Researcher: The target is a type III secretion effector protein from Pseudomonas: MKSSASIQPSAPMLNAPRTTLPKDASPTLAPTQNISSDIPYFESYTHSMLAEKLLAHFIDLEVPGAKTSNSFRLDELKSMARGKLHDGRDATQEQVELAKQVINRPELVKSLFGSHSGNVTWDQVALIAGDFKSLSDAALLDQARIYFREFAKGPKDHYVNFNELREAARQTRSTRHFSYNATKVAQELLKRPDLLWDLDTKPVSLSRPSKPDNRFGLGSIFYSEDWVSTSPRRPG

The starting design is an 81-residue minibinder: SKEKEKMLKKAYEEYQKELDKMYSNYDKVIQDAFKKFDKTKFKSLDEKDKALEDILDTTDKILEKIDKFIKDYQKWIEENQ

Predicted complex (target, then binder):
């Protein structure tokens, strides 16, 4: 019996009102305009929806060899809005309209680029989108630190077993309340078996090594973060 | 009955607003604690583990207040439906 997960997309998701017209008007009649499903109507998009679209176009914004990997700057977005990608290719119409819409939302620009440091990473865009499946393992583990205390059952319990994680993810019944983001993080962790293996096999304590025992602690998260951040085979 | 529905809707909206504030405070407290933790140079792994345990213990009280607030609301709803 839950009364609240974190709720609240506040902006409506609207497709543009279509001019209600047949797509293939008769060749002998004045054409009736029809907006195809490929024409973007980003004016109605929330910031979360715009961020999700930025992920879809991230490879065309990303600057290879940049100091911060998997990132782009406001300048790349402005160039896209003007019809050019950073490598000289033409931006698509969807990319142009997306970039224009993002630039015209000052609060979103601030969220993406922060204190005007100039760069936004894939993981930062994914967080604005609320797209936990797109987070790197390292960024997902950063989120897991925040919600660790909610996962752990009982006061002063410094361990999370996988059944407690399933409770947070709503895969098993629980009388406990979990925040919306805690539930989303738990759900995504359970979809990443290699990461769960890392969590299960790392010591639960930074100071005391331990054997895998179907649970993890905060130490397990920190050891797993170090491993995924230094592994050349992991996305992220 | 229409007055009761309006009362219940208003109570739900106020409950959600306050719950969002409480979780926002929880999130801020634990994020700030981890920022400080990540910038700290610890002299030993034992000291680092103790700092992690202190972070968890500090947030327990906030989560207890959130749990009580949720339970109080659920009880109020049961008494007023």
């Amino acid at each position: 019996m839950k009364s609240s997960a974190s709720i609240q997309p506040s902006a409506p998701m609207l497709n543009a009102p279509r001019t209600t017209l047949p797509k293939d008007a008769s060749p002998t009649l004045a054409p009736t305009q029809n907006i195809s499903s490929d024409i973007p109507y980003f004016e109605s998009y929330t910031h979360s929806m715009l961020a999700e679209k930025l992920l879809a176009h991230f490879i065309d914004l990303e600057v290879p060899g940049a100091k911060t990997s998997n990132s782009f700057r406001l300048d790349e977005l402005k160039s896209m809005a003007r019809g050019k990608l950073h490598d000289g290719r033409d931006a698509t119409q969807e990319q142009v309209e997306l970039a224009k819409q993002v630039i015209n939302r000052p609060e979103l620009v601030k969220s993406l680029f922060g204190s005007h440091s100039g760069n936004v990473t894939w993981d930062q865009v994914a967080l604005i989108a609320g797209d936990f499946k797109s987070l790197s393992d390292a960024a997902l583990l950063d989120q897991a630190r925040i919600y660790f205390r909610e996962f752990a059952k009982g006061p002063k319990d410094h361990y999370v077993n996988f059944n407690e994680l399933r409770e947070a993810a709503r895969q098993t019944r629980s009388t406990r309340h979990f925040s919306y983001n805690a539930t989303k993080v738990a759900q995504e962790l359970l979809k990443r078996p290699d990461l769960l293996w890392d969590l299960d096999t790392k010591p639960v304590s930074l100071s005391r090594p331990s054997k895998p025992d179907n649970r993890f602690g905060l130490g397990s998260i920190f050891y797993s973060e170090d491993w995924v951040s230094t592994s050349p085979r992991r996305p992220g | 009955s229409k007055e009761k529905e309006k009362m219940l809707k208003k109570a739900y909206e106020e409950y959600q607003k306050e719950l969002d504030k409480m979780y926002s405070n929880y999130d801020k407290v634990i994020q700030d604690a981890f920022k400080k933790f990540d910038k700290t140079k610890f002299k030993s792994l034992d000291e680092k583990d103790k700092a992690l345990e202190d972070i968890l213990d500090t947030t327990d009280k906030i989560l207890e207040k959130i749990d009580k607030f949720i339970k109080d609301y659920q009880k109020w709803i049961e008494e007023n439906q």

How does it sit on the target?

Modeller: All structures and binding effects here are computed predictions, not measurements. On the binder's first helix, Tyr23 hydrogen-bonds to target His177, Phe34 and Phe37 rest against target Phe222, and Asp38 forms a salt bridge with target Arg145. On its second helix, Leu52 and Leu56 meet target Leu218, and Asp60 pairs with target Arg149.

Researcher: Should mutating the binder's leucine 56 to methionine be avoided?

Modeller: No, it greatly boosts predicted binding and becomes the baseline. Met56 keeps leucine's contacts with target Arg149, His158 and Leu218 but leaves target Phe148. The binder shifts, shedding some contacts with target Ser205 and Ser207. A flexible, unbranched hydrophobic chain may fit this spot better.

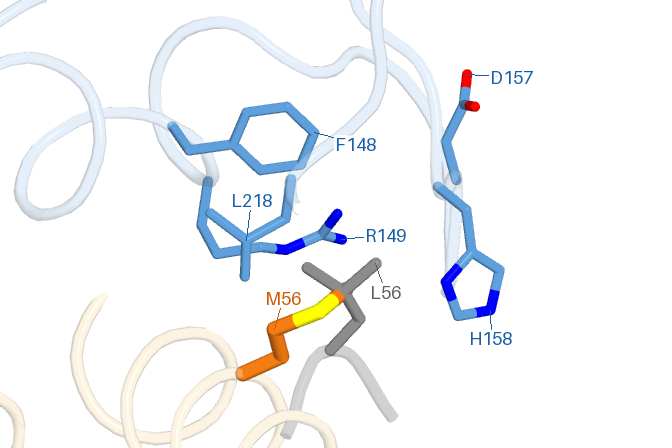
Leucine 56 (gray) to methionine (orange), with target Phe148, Arg149, His158 and Leu218 in blue. Dashes in these pictures mark polar contacts in a single prediction; the text counts only contacts that most of the models share.

Researcher: Following lysine 35 to arginine and phenylalanine 37 to glutamine, how does the binder compare with the baseline?

Modeller: It is predicted to bind far worse, with no reliable placement. On the first helix, Lys35 has no steady target contact, while Phe37 lies against target Phe222. Losing that aromatic pairing is a plausible cause, though the mutations aren't separated.

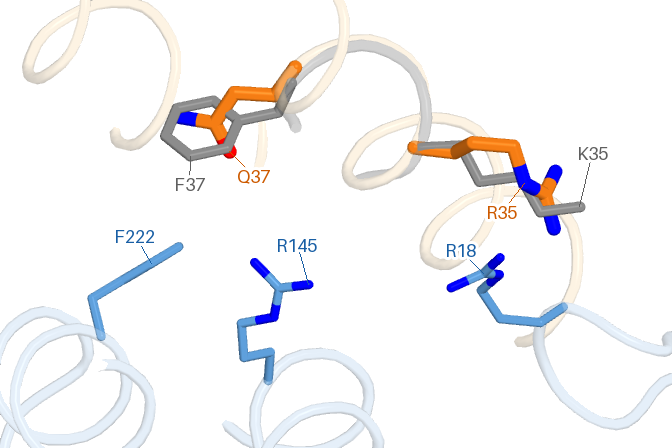
Lysine 35 to arginine and phenylalanine 37 to glutamine, overlaid on the baseline pose, with target Arg145 and Phe222.

Researcher: Do serine 24 to asparagine and glutamate 53 to aspartate reduce the binder's affinity?

Modeller: Yes, predicted affinity falls sharply. Position 24 has no steady contact either way. On the second helix, Glu53 only grazes target His158, whereas Asp53 hydrogen-bonds to it in a shifted pose. The contacts don't explain the loss, and a new hydrogen bond evidently guarantees nothing.

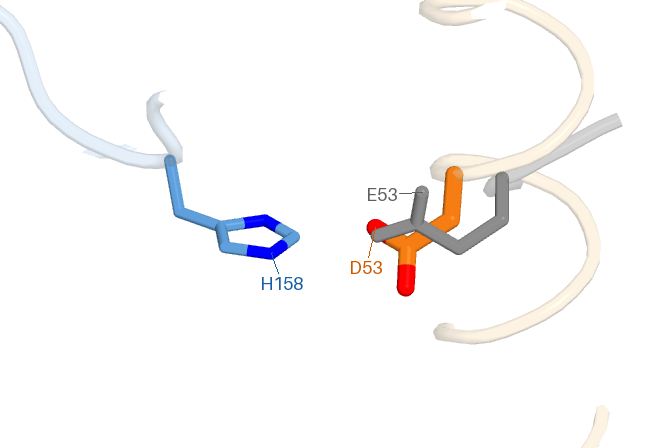
Glutamate 53 to aspartate, with target His158.

Researcher: I'd welcome your opinion on whether aspartate 20 to asparagine pushes affinity up or down.

Modeller: Far down, in the prediction. The mutation removes a negative charge from the first helix and the pose moves, but neither residue steadily touches the target, so the cause is unclear.

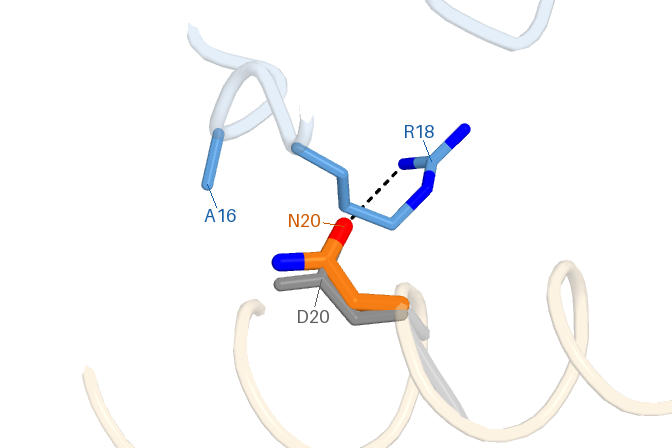
Aspartate 20 to asparagine, overlaid on the new pose, with target Ala16 and Arg18.

Researcher: How's binding affected by leucine 19 to serine with glutamate 53 to glutamine?

Modeller: Very negatively, as modelled, and no dependable pose emerges. Binder Leu19 and Glu53 only brush target His177 and His158, respectively. Serine might weaken the first helix, or the lost charge might matter.

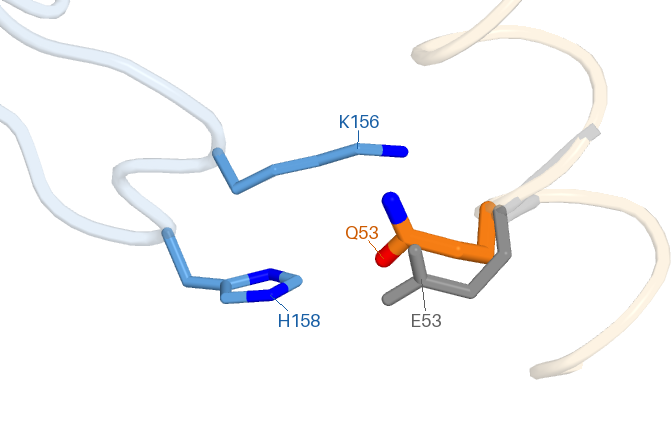
Glutamate 53 to glutamine, overlaid on the baseline pose, with target Lys156 and His158.

Researcher: Could leucine 52 to methionine with tyrosine 73 to leucine boost binding?

Modeller: No, it is expected to reduce binding greatly. In the baseline, Leu52 touches target Phe222; Met52 also reaches target Leu206 and Leu218 as the binder shifts. Position 73, further along the second helix, has no steady contact either way. The wider contact doesn't account for the drop, and either mutation could be responsible.

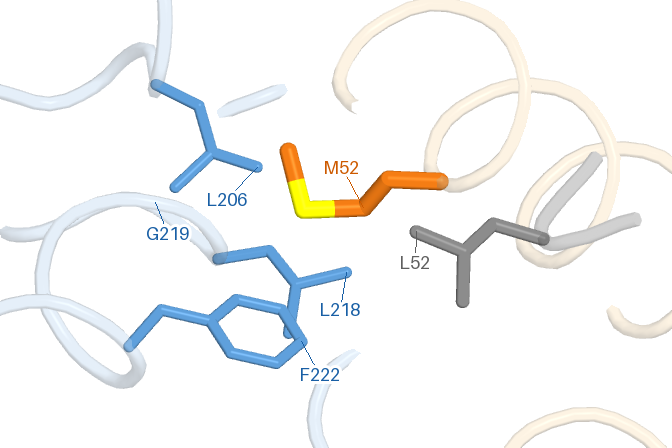
Leucine 52 to methionine, with target Leu206, Leu218 and Phe222.

Researcher: Should serine 24 to asparagine with phenylalanine 37 to methionine be avoided?

Modeller: Yes, predicted binding drops. The pose shifts, Asn24 skims target Arg18, and Met37 keeps the contact with target Phe222. Methionine may replace the aromatic ring imperfectly, but Asn24 could also contribute.

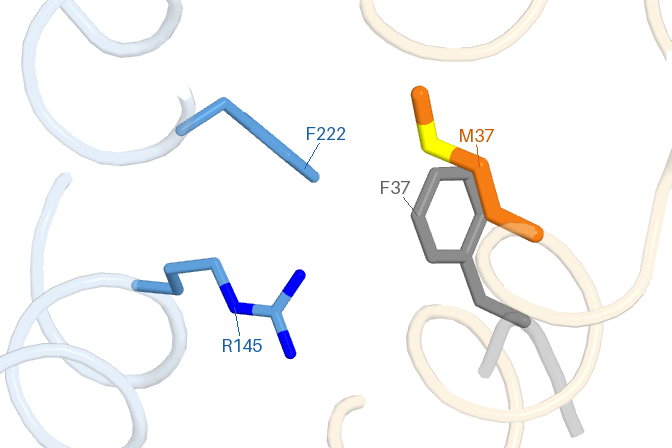
Phenylalanine 37 to methionine, with target Arg145 and Phe222.

Researcher: Following methionine 56 to glutamine, how does the binder compare with the baseline?

Modeller: Its computed binding is far worse, and its placement becomes uncertain. Glutamine is about methionine's size but polar, which suggests that target Leu218 and the neighbouring target Arg149 and His158 need a hydrophobic partner here.

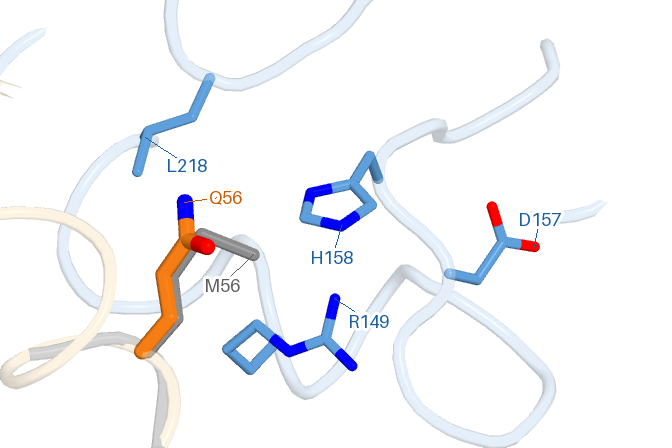
Methionine 56 to glutamine, overlaid on the baseline pose, with target Arg149, His158 and Leu218.

Researcher: Do tyrosine 23 to histidine and phenylalanine 34 to tyrosine reduce affinity?

Modeller: No, they raise predicted affinity, and both join Met56 in the baseline. His23 keeps tyrosine's hydrogen bond to target His177 and its contact with target Ser179. Tyr34 still lies against target Arg145 and Phe222 and adds target Ile146. In the shifted pose, binder Asp27 gains a hydrogen bond to target Asn181. The first helix may sit better, though neither mutation can take the credit alone.

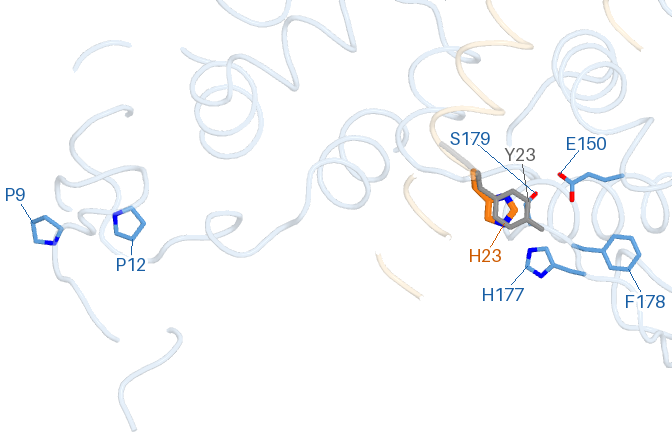
Tyrosine 23 to histidine, with target Glu150, His177, Phe178 and Ser179.

Researcher: In your opinion, does tyrosine 34 to glutamine push affinity up or down?

Modeller: Steeply down, by prediction, leaving no trustworthy pose. The Tyr34 ring spans target Arg145, Ile146 and Phe222, and a smaller, polar amide probably cannot cover that surface.

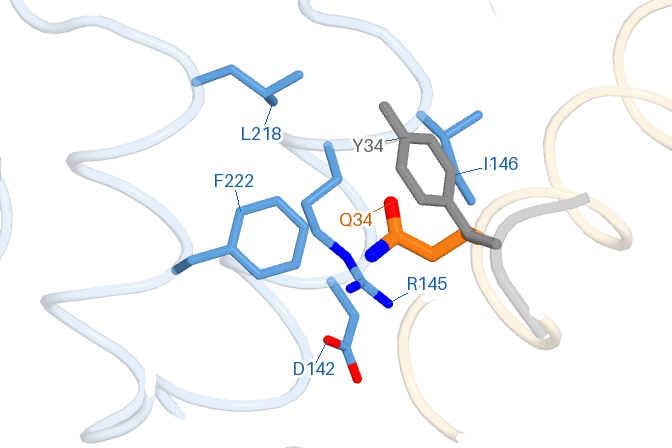
Tyrosine 34 to glutamine, overlaid on the baseline pose, with target Arg145, Ile146 and Phe222.

Researcher: How's binding affected by glutamine 31 to glutamate with tyrosine 34 to phenylalanine?

Modeller: It isn't, really, in the prediction, so the baseline stays. Despite a shift, Glu31 still touches target Ile146, and Phe34 meets the same target residues as Tyr34. The ring seems to matter more than its hydroxyl, although the mutations could offset each other.

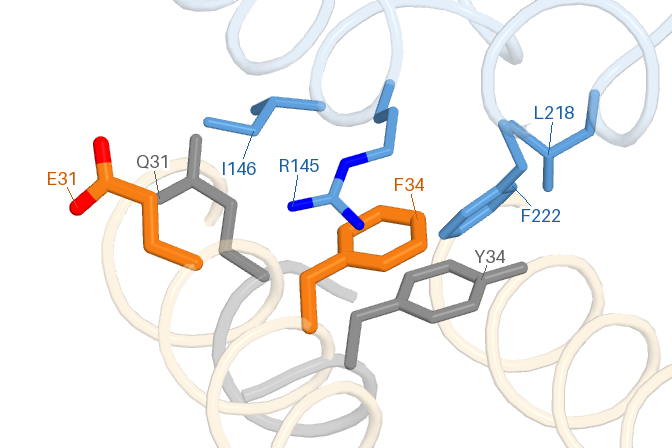
Glutamine 31 to glutamate and tyrosine 34 to phenylalanine, with target Arg145, Ile146 and Phe222.

Researcher: Could aspartate 27 to glutamine with lysine 48 to valine strengthen binding?

Modeller: No, modelled binding is much weaker. Asp27 hydrogen-bonds to target Tyr147 and Asn181, and Gln27 keeps only the first bond. The binder moves, parting its Tyr26 from target Tyr147 and its Thr59 from target Arg149. The short carboxylate may suit this polar site. Position 48 has no steady contact either way, but valine could also unsettle the second helix.

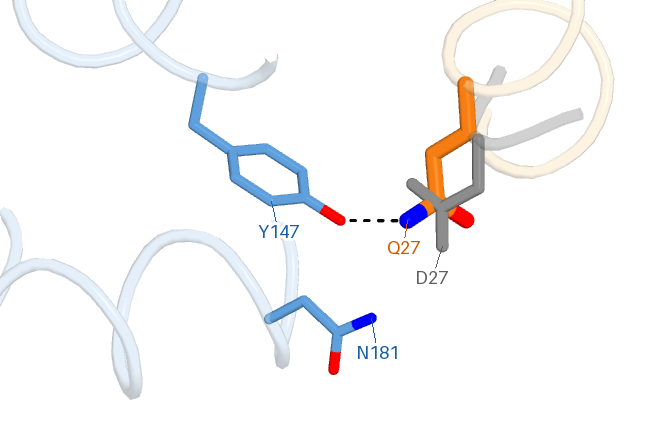
Aspartate 27 to glutamine, with target Tyr147 and Asn181.

Researcher: Should phenylalanine 42 to histidine be avoided?

Modeller: Yes, predicted binding drops heavily, and the binder can't be placed with confidence. Phe42 sits in the loop between the helices with no steady target contact, so the interface offers no explanation. It may support the binder's own fold.

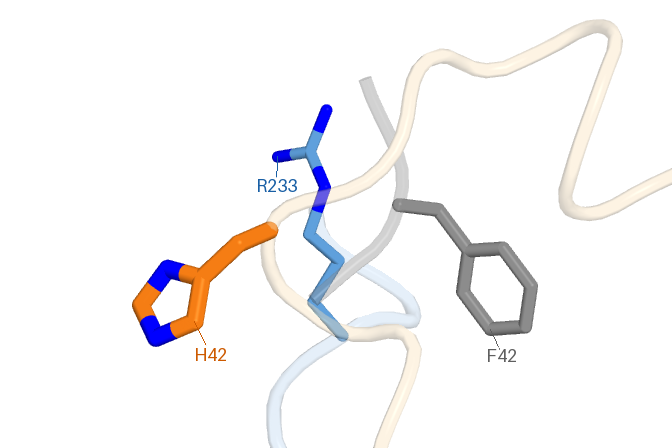
Phenylalanine 42 to histidine, overlaid on the baseline pose, with target Arg233.

Researcher: Following alanine 33 to phenylalanine and leucine 45 to aspartate, how does the binder compare with the baseline?

Modeller: It is expected to bind far worse, with no clear pose. Neither Ala33 on the first helix nor Leu45 on the second steadily touches the target in the baseline. Added bulk or charge might disturb how the helices fit together.

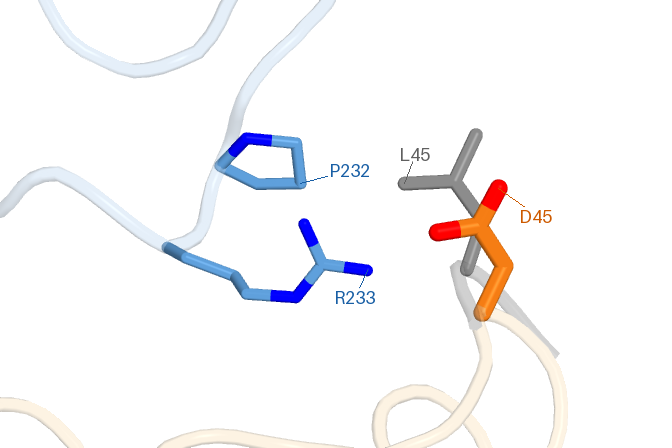
Leucine 45 to aspartate, overlaid on the baseline pose, with target Pro232 and Arg233.

Researcher: Do histidine 23 to tyrosine and tyrosine 26 to arginine reduce affinity?

Modeller: No, predicted affinity stays about level, and the baseline is kept. Arg26 trades a hydrogen bond to the backbone of target Ile146 for one to target Ser179 and a salt bridge with target Glu150. As the pose shifts, position 23 loses target His177 and binder Asp27 loses its bond to target Asn181, while binder Asp49 gains bonds to the backbone of target Leu206 and Ser207. Gains and losses may cancel.

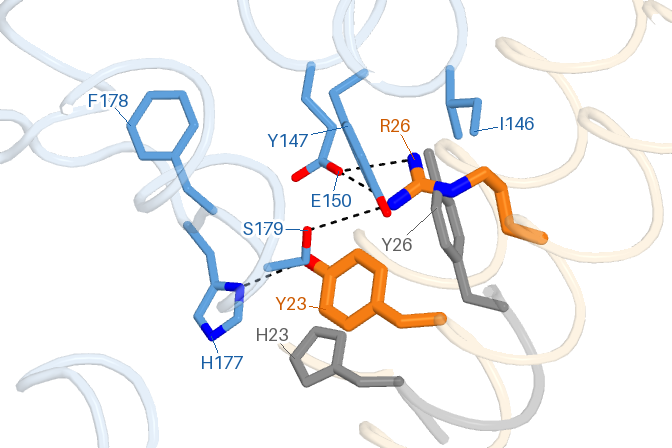
Histidine 23 to tyrosine and tyrosine 26 to arginine, with target Ile146, Tyr147, Glu150, His177 and Ser179.

Researcher: Would you say methionine 56 to glutamate pushes affinity up or down?

Modeller: Far down, as computed, with no reliable pose. Met56 nestles against target Arg149, His158 and Leu218. Despite the nearby arginine, burying a carboxylate there is probably costly, in keeping with the glutamine trial at this position.

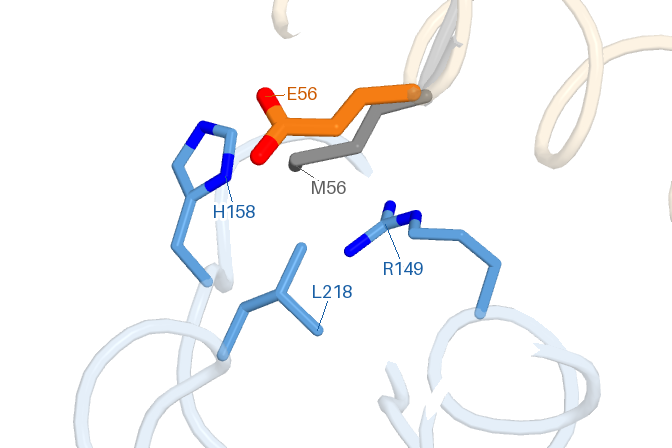
Methionine 56 to glutamate, overlaid on the baseline pose, with target Arg149, His158 and Leu218.

Researcher: Which design is best overall?

Modeller: The one combining leucine 56 to methionine, tyrosine 23 to histidine and phenylalanine 34 to tyrosine, predicted to bind far better than the start: SKEKEKMLKKAYEEYQKELDKMHSNYDKVIQDAYKKFDKTKFKSLDEKDKALEDIMDTTDKILEKIDKFIKDYQKWIEENQ

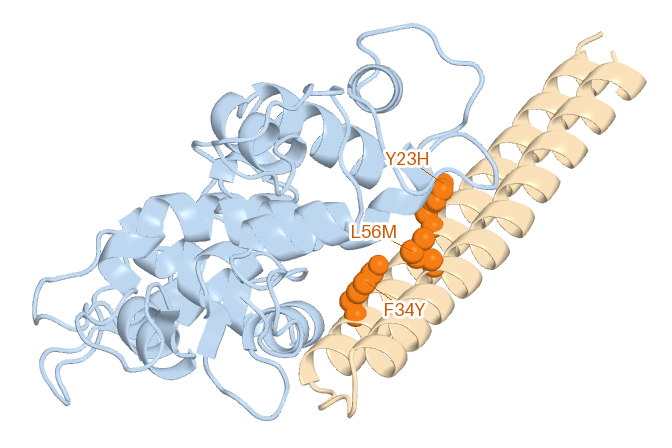
The final complex, with the target pale blue, the binder pale orange and the changed side chains as orange spheres.

Researcher: What does this target want from a binder?

Modeller: The predictions most clearly favor methionine at binder position 56, against target Arg149, His158 and Leu218, and an aromatic ring at 34, against target Arg145, Ile146 and Phe222. Paired mutations point less firmly to Phe37 and Leu52 beside target Phe222, His23 at target His177, and Asp27 bridging target Tyr147 and Asn181. Binder Asp38 and Asp60 supply salt bridges to target Arg145 and Arg149, though no trial tests them.

The predictions disfavor glutamine or glutamate at 56 and glutamine at 34. They also favor keeping binder Asp20 and Phe42, so a residue without a steady target contact is not necessarily free to change.